Our target was a DUF924 domain-containing protein from Betaproteobacteria: MQHYTDAILEFWFGGADDSFLSVPRSAWFKKDDVFDGVIRERFLETWRQARAGELPPDADDARRGLAWLILTDQFPRNLFRGSAEAFATDGLALAWARRMVELGLDRQLPHIARTFVYLPFEHSESLADQDEAVRLFETMAEDAAMARFIDYAHRHRDVIVRFGRFPHRNAALGRVDTPDERTYLAEPGAGF

We began with this 63-residue minibinder: MLTPAEQFKMVLNGEKVSEANYKAFLLEYWKVRKEGPNSPKAKFFSELWNRLKKQHDADFYWI

Predicted starting complex, target first:
């Protein structure tokens, strides 16, 4: 029987070895109802288990730890677009991402896959976590393949510096826009 | 690889800068920002960055 983390890595990267973990995939960078539907069919119940604390992350394996971050940080964004539920496990993901970094498990992964260890920091509305996200992404600055990922870490931090939160989440979270945020949200390309 | 000035010239001529040149620019840009975010060089790079983003952001989506 295949371990559930192997199924996640096979789905997200096309495989679990470094040759797959090194390749960016276009499906990550666009809204795609078919792609989201596959996540719903295969991984929604697994995500509910993780949210309930019934599926703890594995500290002994960087790839299994990575898969758990994809489950808790990425999949809710595909599953629950436009809903507060998209962010429901961000705290769990961030706690584990900090642990992976402390244990050096992130450093065992190719740069492309490593981004998914650092994205939970980038998704935090804490300036301290945003500072850490930029620091972590910049450890990969000598790799030209990472240029756009590092750029997006800076873009996220810029928004938190300006507003203290992500205004594009306000509707989903039931938060009232400030006037400055309303102006920002009206600009083309707001929200990345 | 094109310099930022050469890339700016291409953008003003209505030409799309290649992905490789854009990536090279991005790596230089945040070094420049870190060293002096309000410097004249950082301001020049910021203007180019805003133009290059418009050429390249259509295929890159994050939440």
């Amino acid at each position: 029987m295949q371990h559930y983390t192997d199924a996640i890595l096979e789905f997200w990267f096309g495989g679990a070895d470094d040759s797959f973990l090194s390749v960016p995939r276009s499906a990550w960078f666009k809204k795609d109802d078919v792609f989201d539907g596959v996540i719903r069919e295969r991984f929604l119940e697994t995500w509910r288990q993780a949210r309930a604390g019934e599926l703890p992350p594995d500290a002994d394996d960087a790839r299994r730890g990575l898969a758990w971050l994809i489950l808790t940080d990425q999949f809710p964004r595909n599953l629950f677009r436009g809903s507060a539920e998209a962010f429901a496990t961000d705290g769990l993901a961030l706690a584990w991402a900090r642990r992976m970094v402390e244990l050096g498990l992130d450093r065992q992964l190719p740069h492309i896959a490593r981004t998914f260890v650092y994205l939970p920091f980038e998704h935090s509305e804490s300036l301290a976590d945003q500072d850490e996200a930029v620091r972590l992404f910049e450890t990969m600055a000598e790799d030209a393949a990472m240029a756009r990922f590092i750029d997006y870490a800076h873009r996220h931090r810029d928004v938190i510096v300006r507003f203290g939160r992500f205004p594009h989440r306000n509707a989903a979270l039931g938060r009232v826009d400030t006037p400055d945020e309303r102006t920002y949200l009206a600009e083309p390309g707001a929200g990345f | 690889m094109l310099t930022p000035a050469e890339q700016f010239k291409m953008v003003l001529n209505g030409e799309k800068v290649s992905e490789a040149n854009y990536k090279a620019f991005l790596l230089e840009y945040w070094k420049v920002r870190k060293e002096g975010p309000n410097s004249p060089k950082a301001k020049f790079f910021s203007e180019l960055w805003n133009r290059l983003k418009k050429q390249h952001d259509a295929d890159f989506y994050w939440i």

The site centred on a helical stretch of the target, where Arg148, Asp151 and Arg155 lay among alanines and the aromatic rings of Phe149 and Tyr152. The binder's second helix ran along it, with Glu19 pairing with target Arg148, Arg33 pairing with target Asp158, and Leu26, Leu27 and Trp30 resting around target Ala147. The third helix added Trp49 and Lys53, and the C-terminal loop reached toward the target's Phe29 and Arg77.

All the structures and effects I describe were computed, from predicted complexes assessed at their interface, and none was measured. Each variant was compared with the parent sequence, meaning the best design up to that point.

With Y61F/W62P, the modelled complex seemed about as tightly bound as before. In the binder's loop, Phe61 still touched target Phe29, but lacked the tyrosine's backbone hydrogen bond to it and contact with Lys30. Pro62 gave up the tryptophan's contacts with target Phe29, Leu119, Phe149 and Tyr152, while binder Ile63 picked up Phe29. So much lost packing cost surprisingly little, and the parent stayed.

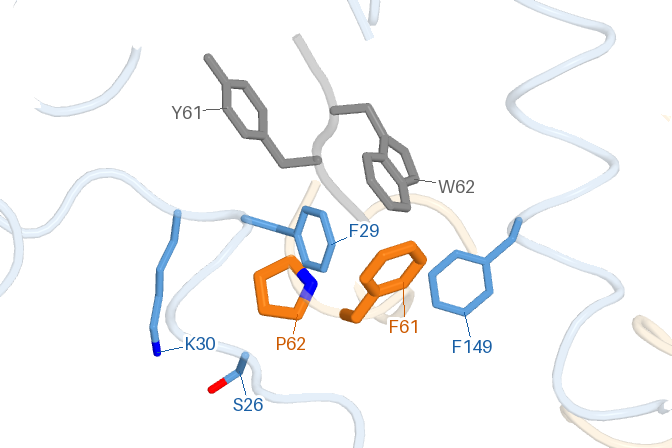
Y61F/W62P near target Phe29, Lys30 and Phe149, with old side chains in gray, new ones in orange and target residues in blue. In every panel, a dashed line is a polar contact in that particular model; the text counts only contacts that most of the models share.

Adding W62P/I63Q was predicted to make binding much tighter. Pro62 again had no steady partner. Where Ile63 had simply leaned on target Arg77, Gln63 kept that contact and hydrogen-bonded to target Gln74 and His123, and through its backbone to Arg169. Binder Trp30 also gained a hydrogen bond to target Asp151, though some helical packing was lost. An amide plausibly suited this polar corner better than a hydrocarbon, but the mutations came together and shared the credit. This became the parent sequence.

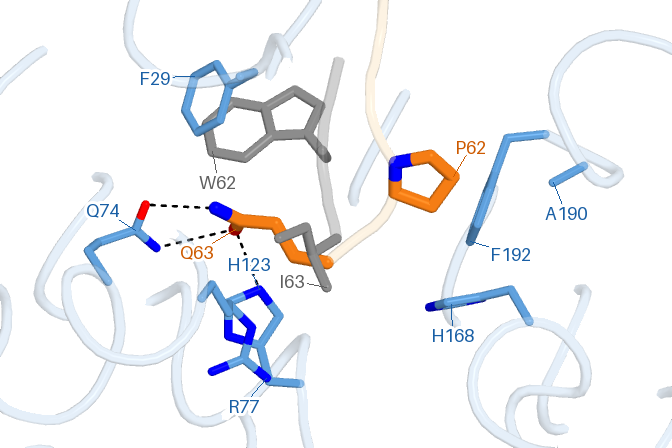
W62P/I63Q with target Phe29, Gln74, Arg77 and His123.

D59F, applied to this binder, yielded a far looser predicted binder. Asp59, in the loop, had only grazed target Phe29, yet with phenylalanine there the complex could not be placed reliably. The old contacts did not explain this, although a carboxylate may have suited the neighbourhood of target Arg148.

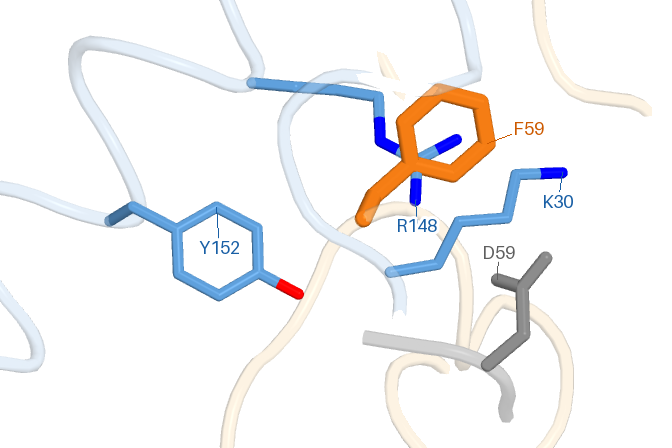
D59F, laid onto the parent's pose, near target Lys30, Arg148 and Tyr152.

The K53Q/D59A variant's predicted affinity decreased sharply. Lys53, on the binder's third helix, had lain against target Phe192 and the like-charged Arg155; Gln53 instead hydrogen-bonded to target Arg148, and Ala59 found no lasting contact. The binder shifted, gaining some helical packing but losing Trp30's bond to target Asp151 and Gln63's contact with target Arg77. Any relief from charge repulsion was apparently outweighed, though neither mutation could be blamed alone.

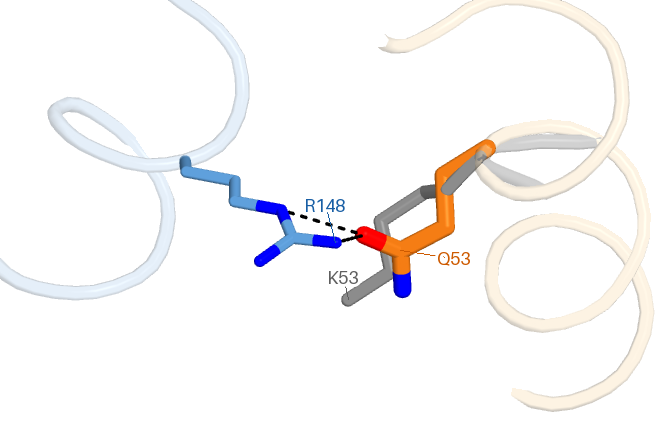
K53Q with target Arg148, the old binder laid onto the new pose.

With E19F/Y61W, the modelled complex seemed far more loosely bound. The mutations removed binder Glu19's salt bridge to target Arg148 and enlarged the loop ring that had rested on target Phe29 and Lys30. No trustworthy arrangement emerged, so lost charge and added bulk both remained suspects.

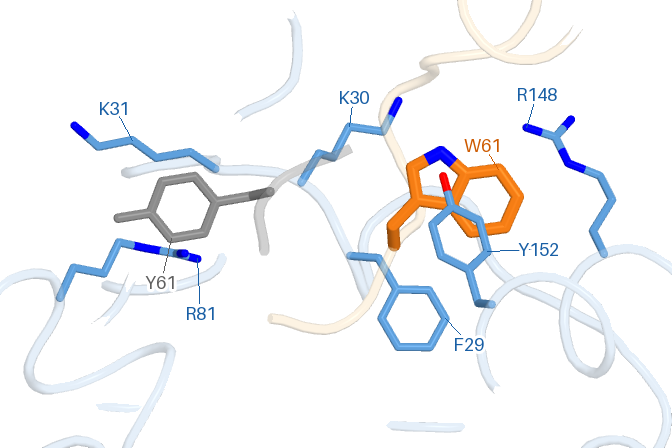
Y61W, laid onto the parent's pose, near target Phe29, Lys30 and Lys31.

Adding E19Q/W30F was expected to make binding much weaker. On the binder's second helix, Gln19 reduced the salt bridge with target Arg148 to a hydrogen bond. Phe30 still met target Ile150, Asp151 and His154, but lost Ala147 and, lacking the indole NH, could not hydrogen-bond to Asp151. Binder Tyr22 took up a bond to that aspartate, evidently without making up the difference. Both mutations looked conservative, yet each removed a specific polar feature.

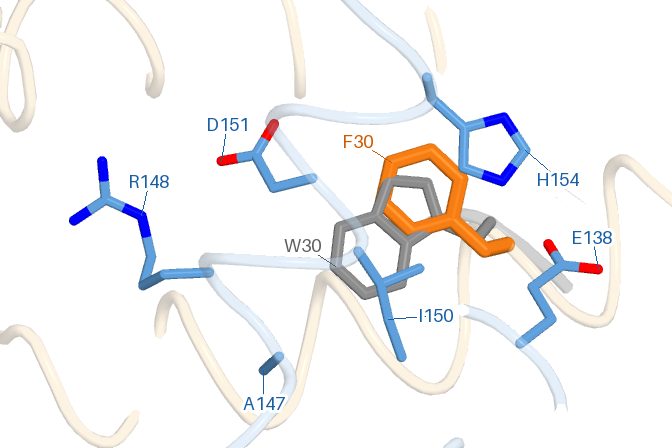
W30F among target Ala147, Ile150, Asp151 and His154.

Y22Q/R33M yielded a far looser binder in the prediction. On the same helix, Tyr22 had lain against target Arg148 and hydrogen-bonded to Arg155, while binder Arg33 had paired with target Asp158. Glutamine had no ring and methionine no charge, so either loss could have mattered; the model gave no dependable placement to inspect.

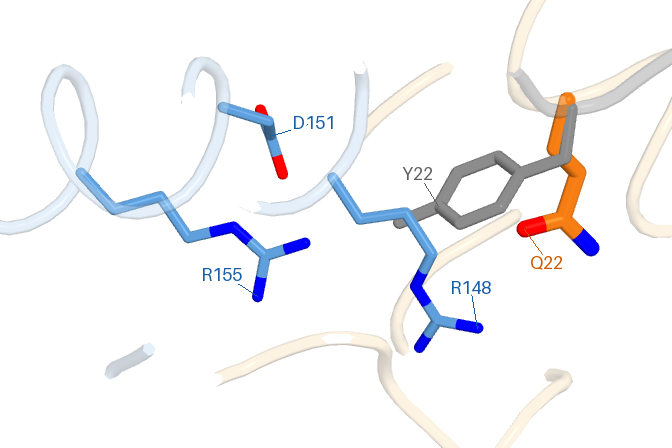
Y22Q, laid onto the parent's pose, near target Arg148, Asp151 and Arg155.

The Y61K variant's predicted affinity increased. Tyr61 had rested on target Phe29 and Lys30, whereas Lys61 only brushed those residues, Trp28 and Phe192. The gains appeared elsewhere in the binder: Asp59 formed a salt bridge with target Arg148, Pro62 settled on target Phe29, and Leu26 regained target Ala147. My inference was that a flexible, water-friendly side chain let its neighbours seat better. Y61K was carried forward, joining W62P/I63Q in the parent sequence.

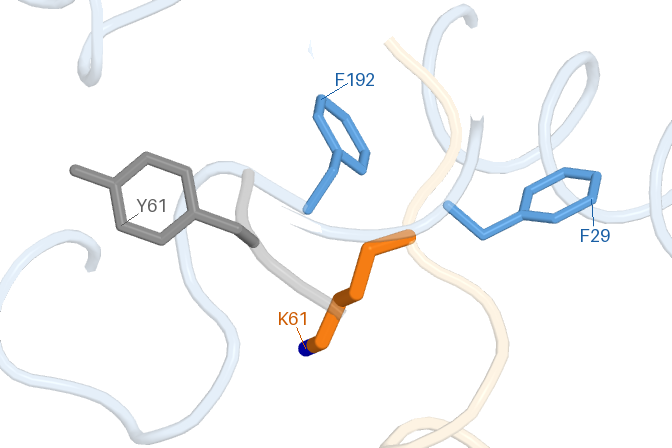
Y61K beside target Phe29 and Phe192, the old binder laid onto the new pose.

With K61L, the modelled complex seemed more loosely bound. Leu61 engaged the target more than lysine had, touching Lys30 and Lys31 and making a backbone hydrogen bond with Phe29. Binder residues 62 and 63 gained contacts too. However, binder Asp59 lost its salt bridge, and binder Phe60 lost target Phe149 and its backbone bond to Tyr152. The new contacts apparently displaced more valuable ones.

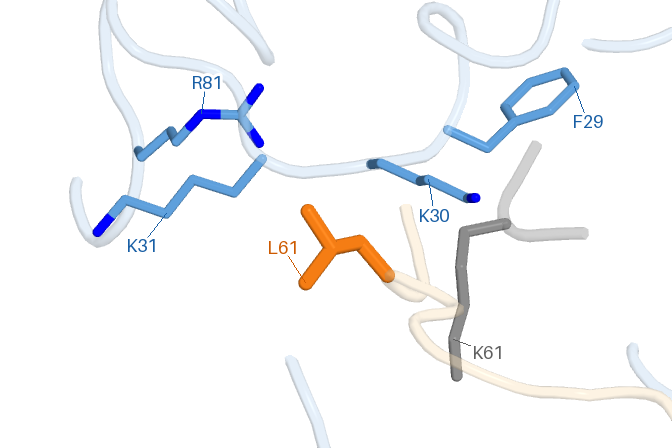
K61L near target Phe29, Lys30 and Lys31, the old binder laid onto the new pose.

Adding K61F/P62M was predicted to make binding much weaker. Phe61 moved onto target Tyr152, while Met62 merely skimmed target Phe29, where proline had sat against both rings. The binder again lost Asp59's salt bridge and Phe60's backbone bond, along with Gln63's contact with target Arg77. A greasier, less constrained loop seemed to fit poorly.

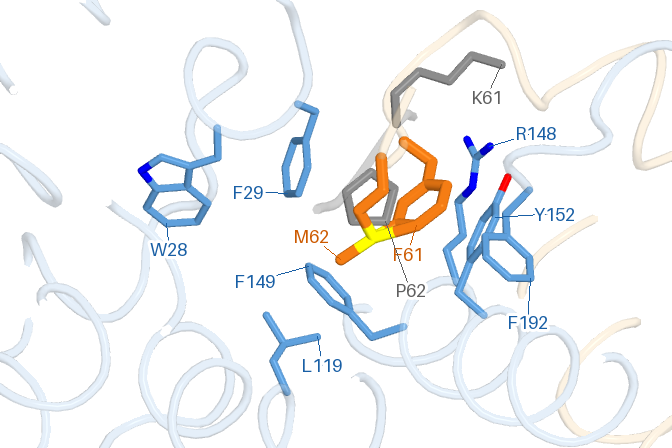
K61F/P62M near target Phe29, Phe149 and Tyr152.

E19S/F60R yielded a far looser predicted binder, with no reliable position on the target. Serine could not replace binder Glu19's salt bridge to target Arg148. Binder Phe60 had nestled among target Phe29, Arg148, Phe149 and Tyr152, and arginine would bring positive charge into that largely aromatic patch, right beside another arginine. Either mutation might have been enough.

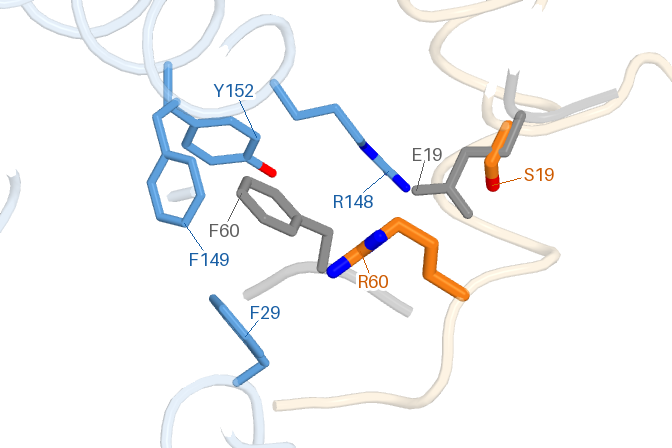
E19S/F60R, laid onto the parent's pose, with target Phe29, Arg148, Phe149 and Tyr152.

The K61F variant's predicted affinity decreased steeply. In place of lysine's glancing contacts, the ring pressed against target Phe29 and Phe149. Binder Pro62 lost Phe29, Asp59 lost target Arg148, and Gln63 lost target Arg77. The phenylalanine seemed to compete with its own neighbours, and it did so without the P62M mutation.

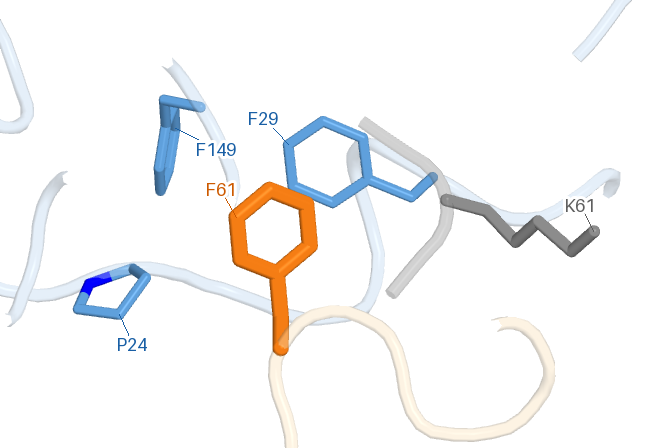
K61F against target Phe29 and Phe149, the old binder laid onto the new pose.

With K61M, the modelled complex seemed more loosely bound. Like lysine, methionine made only light contact, here with target Phe29 and Tyr152, but binder Gln63 lost a hydrogen bond that it made to target Asn78 in the parent. Since methionine is also long and flexible, lysine's charge or polarity probably mattered, though its contacts did not show how.

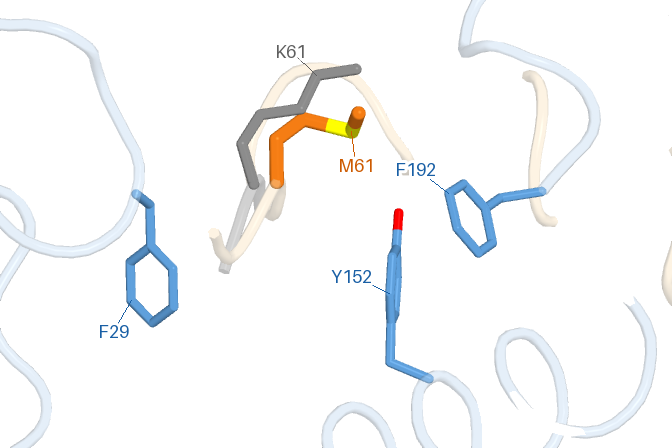
K61M near target Phe29, Tyr152 and Phe192.

Adding F60I was expected to make binding much weaker. Ile60 kept target Tyr152 but let go of Phe29, Arg148 and Phe149, and lost the backbone hydrogen bond. Further along the binder, Pro62 came off target Phe29 and Tyr152, and Gln63 lost target Asn78. A short, branched side chain apparently could not span the patch as the flat ring had, and the rest of the loop loosened with it.

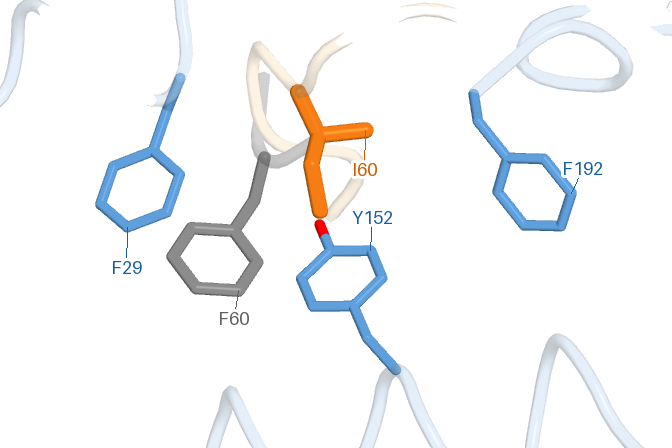
F60I near target Phe29, Tyr152 and Phe192, the old binder laid onto the new pose.

F60L/P62I yielded a far looser binder in the model. Leu60 retained target Phe29, Arg148 and Tyr152, but missed Phe149 and the backbone bond. Ile62 kept only target Phe29, and binder Gln63 again lost target Asn78. Hydrophobicity alone seemed insufficient, although the two mutations could not be separated.

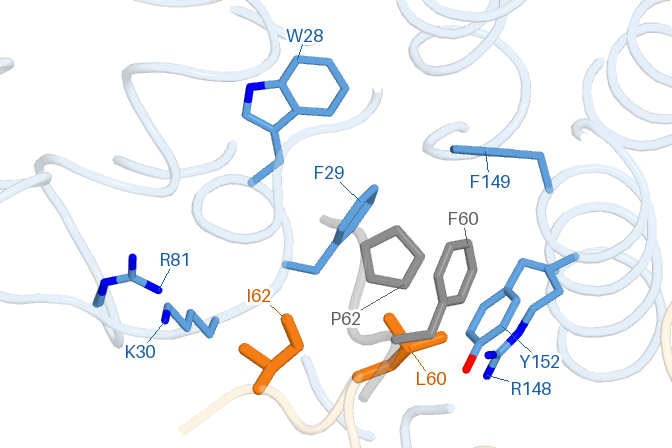
F60L/P62I among target Phe29, Arg148, Phe149 and Tyr152.

The P62W variant's predicted affinity decreased greatly. Restoring the original tryptophan extended proline's contacts with target Phe29 and Tyr152 to Trp28, Phe116, Leu119 and Phe149. Yet binder Gln63 lost target Arg77 and Asn78, and binder Trp30 lost its bond to target Asp151. Filling that hydrophobic pocket seemed to cost polar contacts elsewhere, which the compact, rigid proline had allowed.

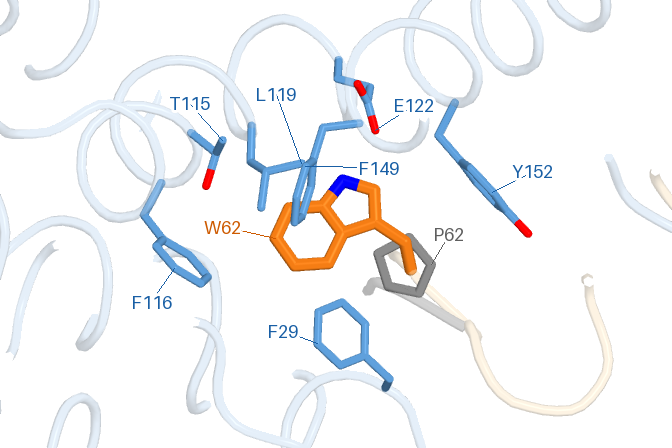
P62W among target Phe29, Phe116, Leu119, Phe149 and Tyr152.

The best design overall was therefore Y61K/W62P/I63Q, confidently modelled and predicted to bind far more tightly than the starting sequence: MLTPAEQFKMVLNGEKVSEANYKAFLLEYWKVRKEGPNSPKAKFFSELWNRLKKQHDADFKPQ

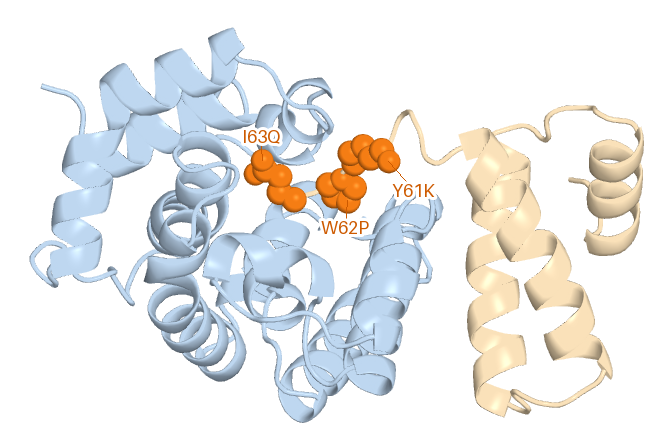
The final complex, with the target in pale blue, the binder in pale orange and the mutated side chains as orange spheres.

So what did this target want? Along the binder's helices, the predictions favored keeping acidic Glu19 against target Arg148, Tyr22 against Arg148 and Arg155, Trp30 bonded to Asp151, and basic Arg33 opposite Asp158. Those positions were only mutated in pairs, so their individual worth remained uncertain.

The evidence was clearest in the binder's loop. There the predictions favored aspartate at 59 for target Arg148, an aromatic phenylalanine at 60 for the patch of Phe29, Phe149 and Tyr152, a lightly engaged lysine at 61, and a compact proline at 62. These went with a glutamine at 63, hydrogen-bonding to target Gln74, Asn78 and His123. The predictions argued against removing the acids facing Arg148, trading Phe60 for an aliphatic side chain, or putting large hydrophobic residues at 61 and 62, where extra packing repeatedly came at the expense of the neighbours' contacts.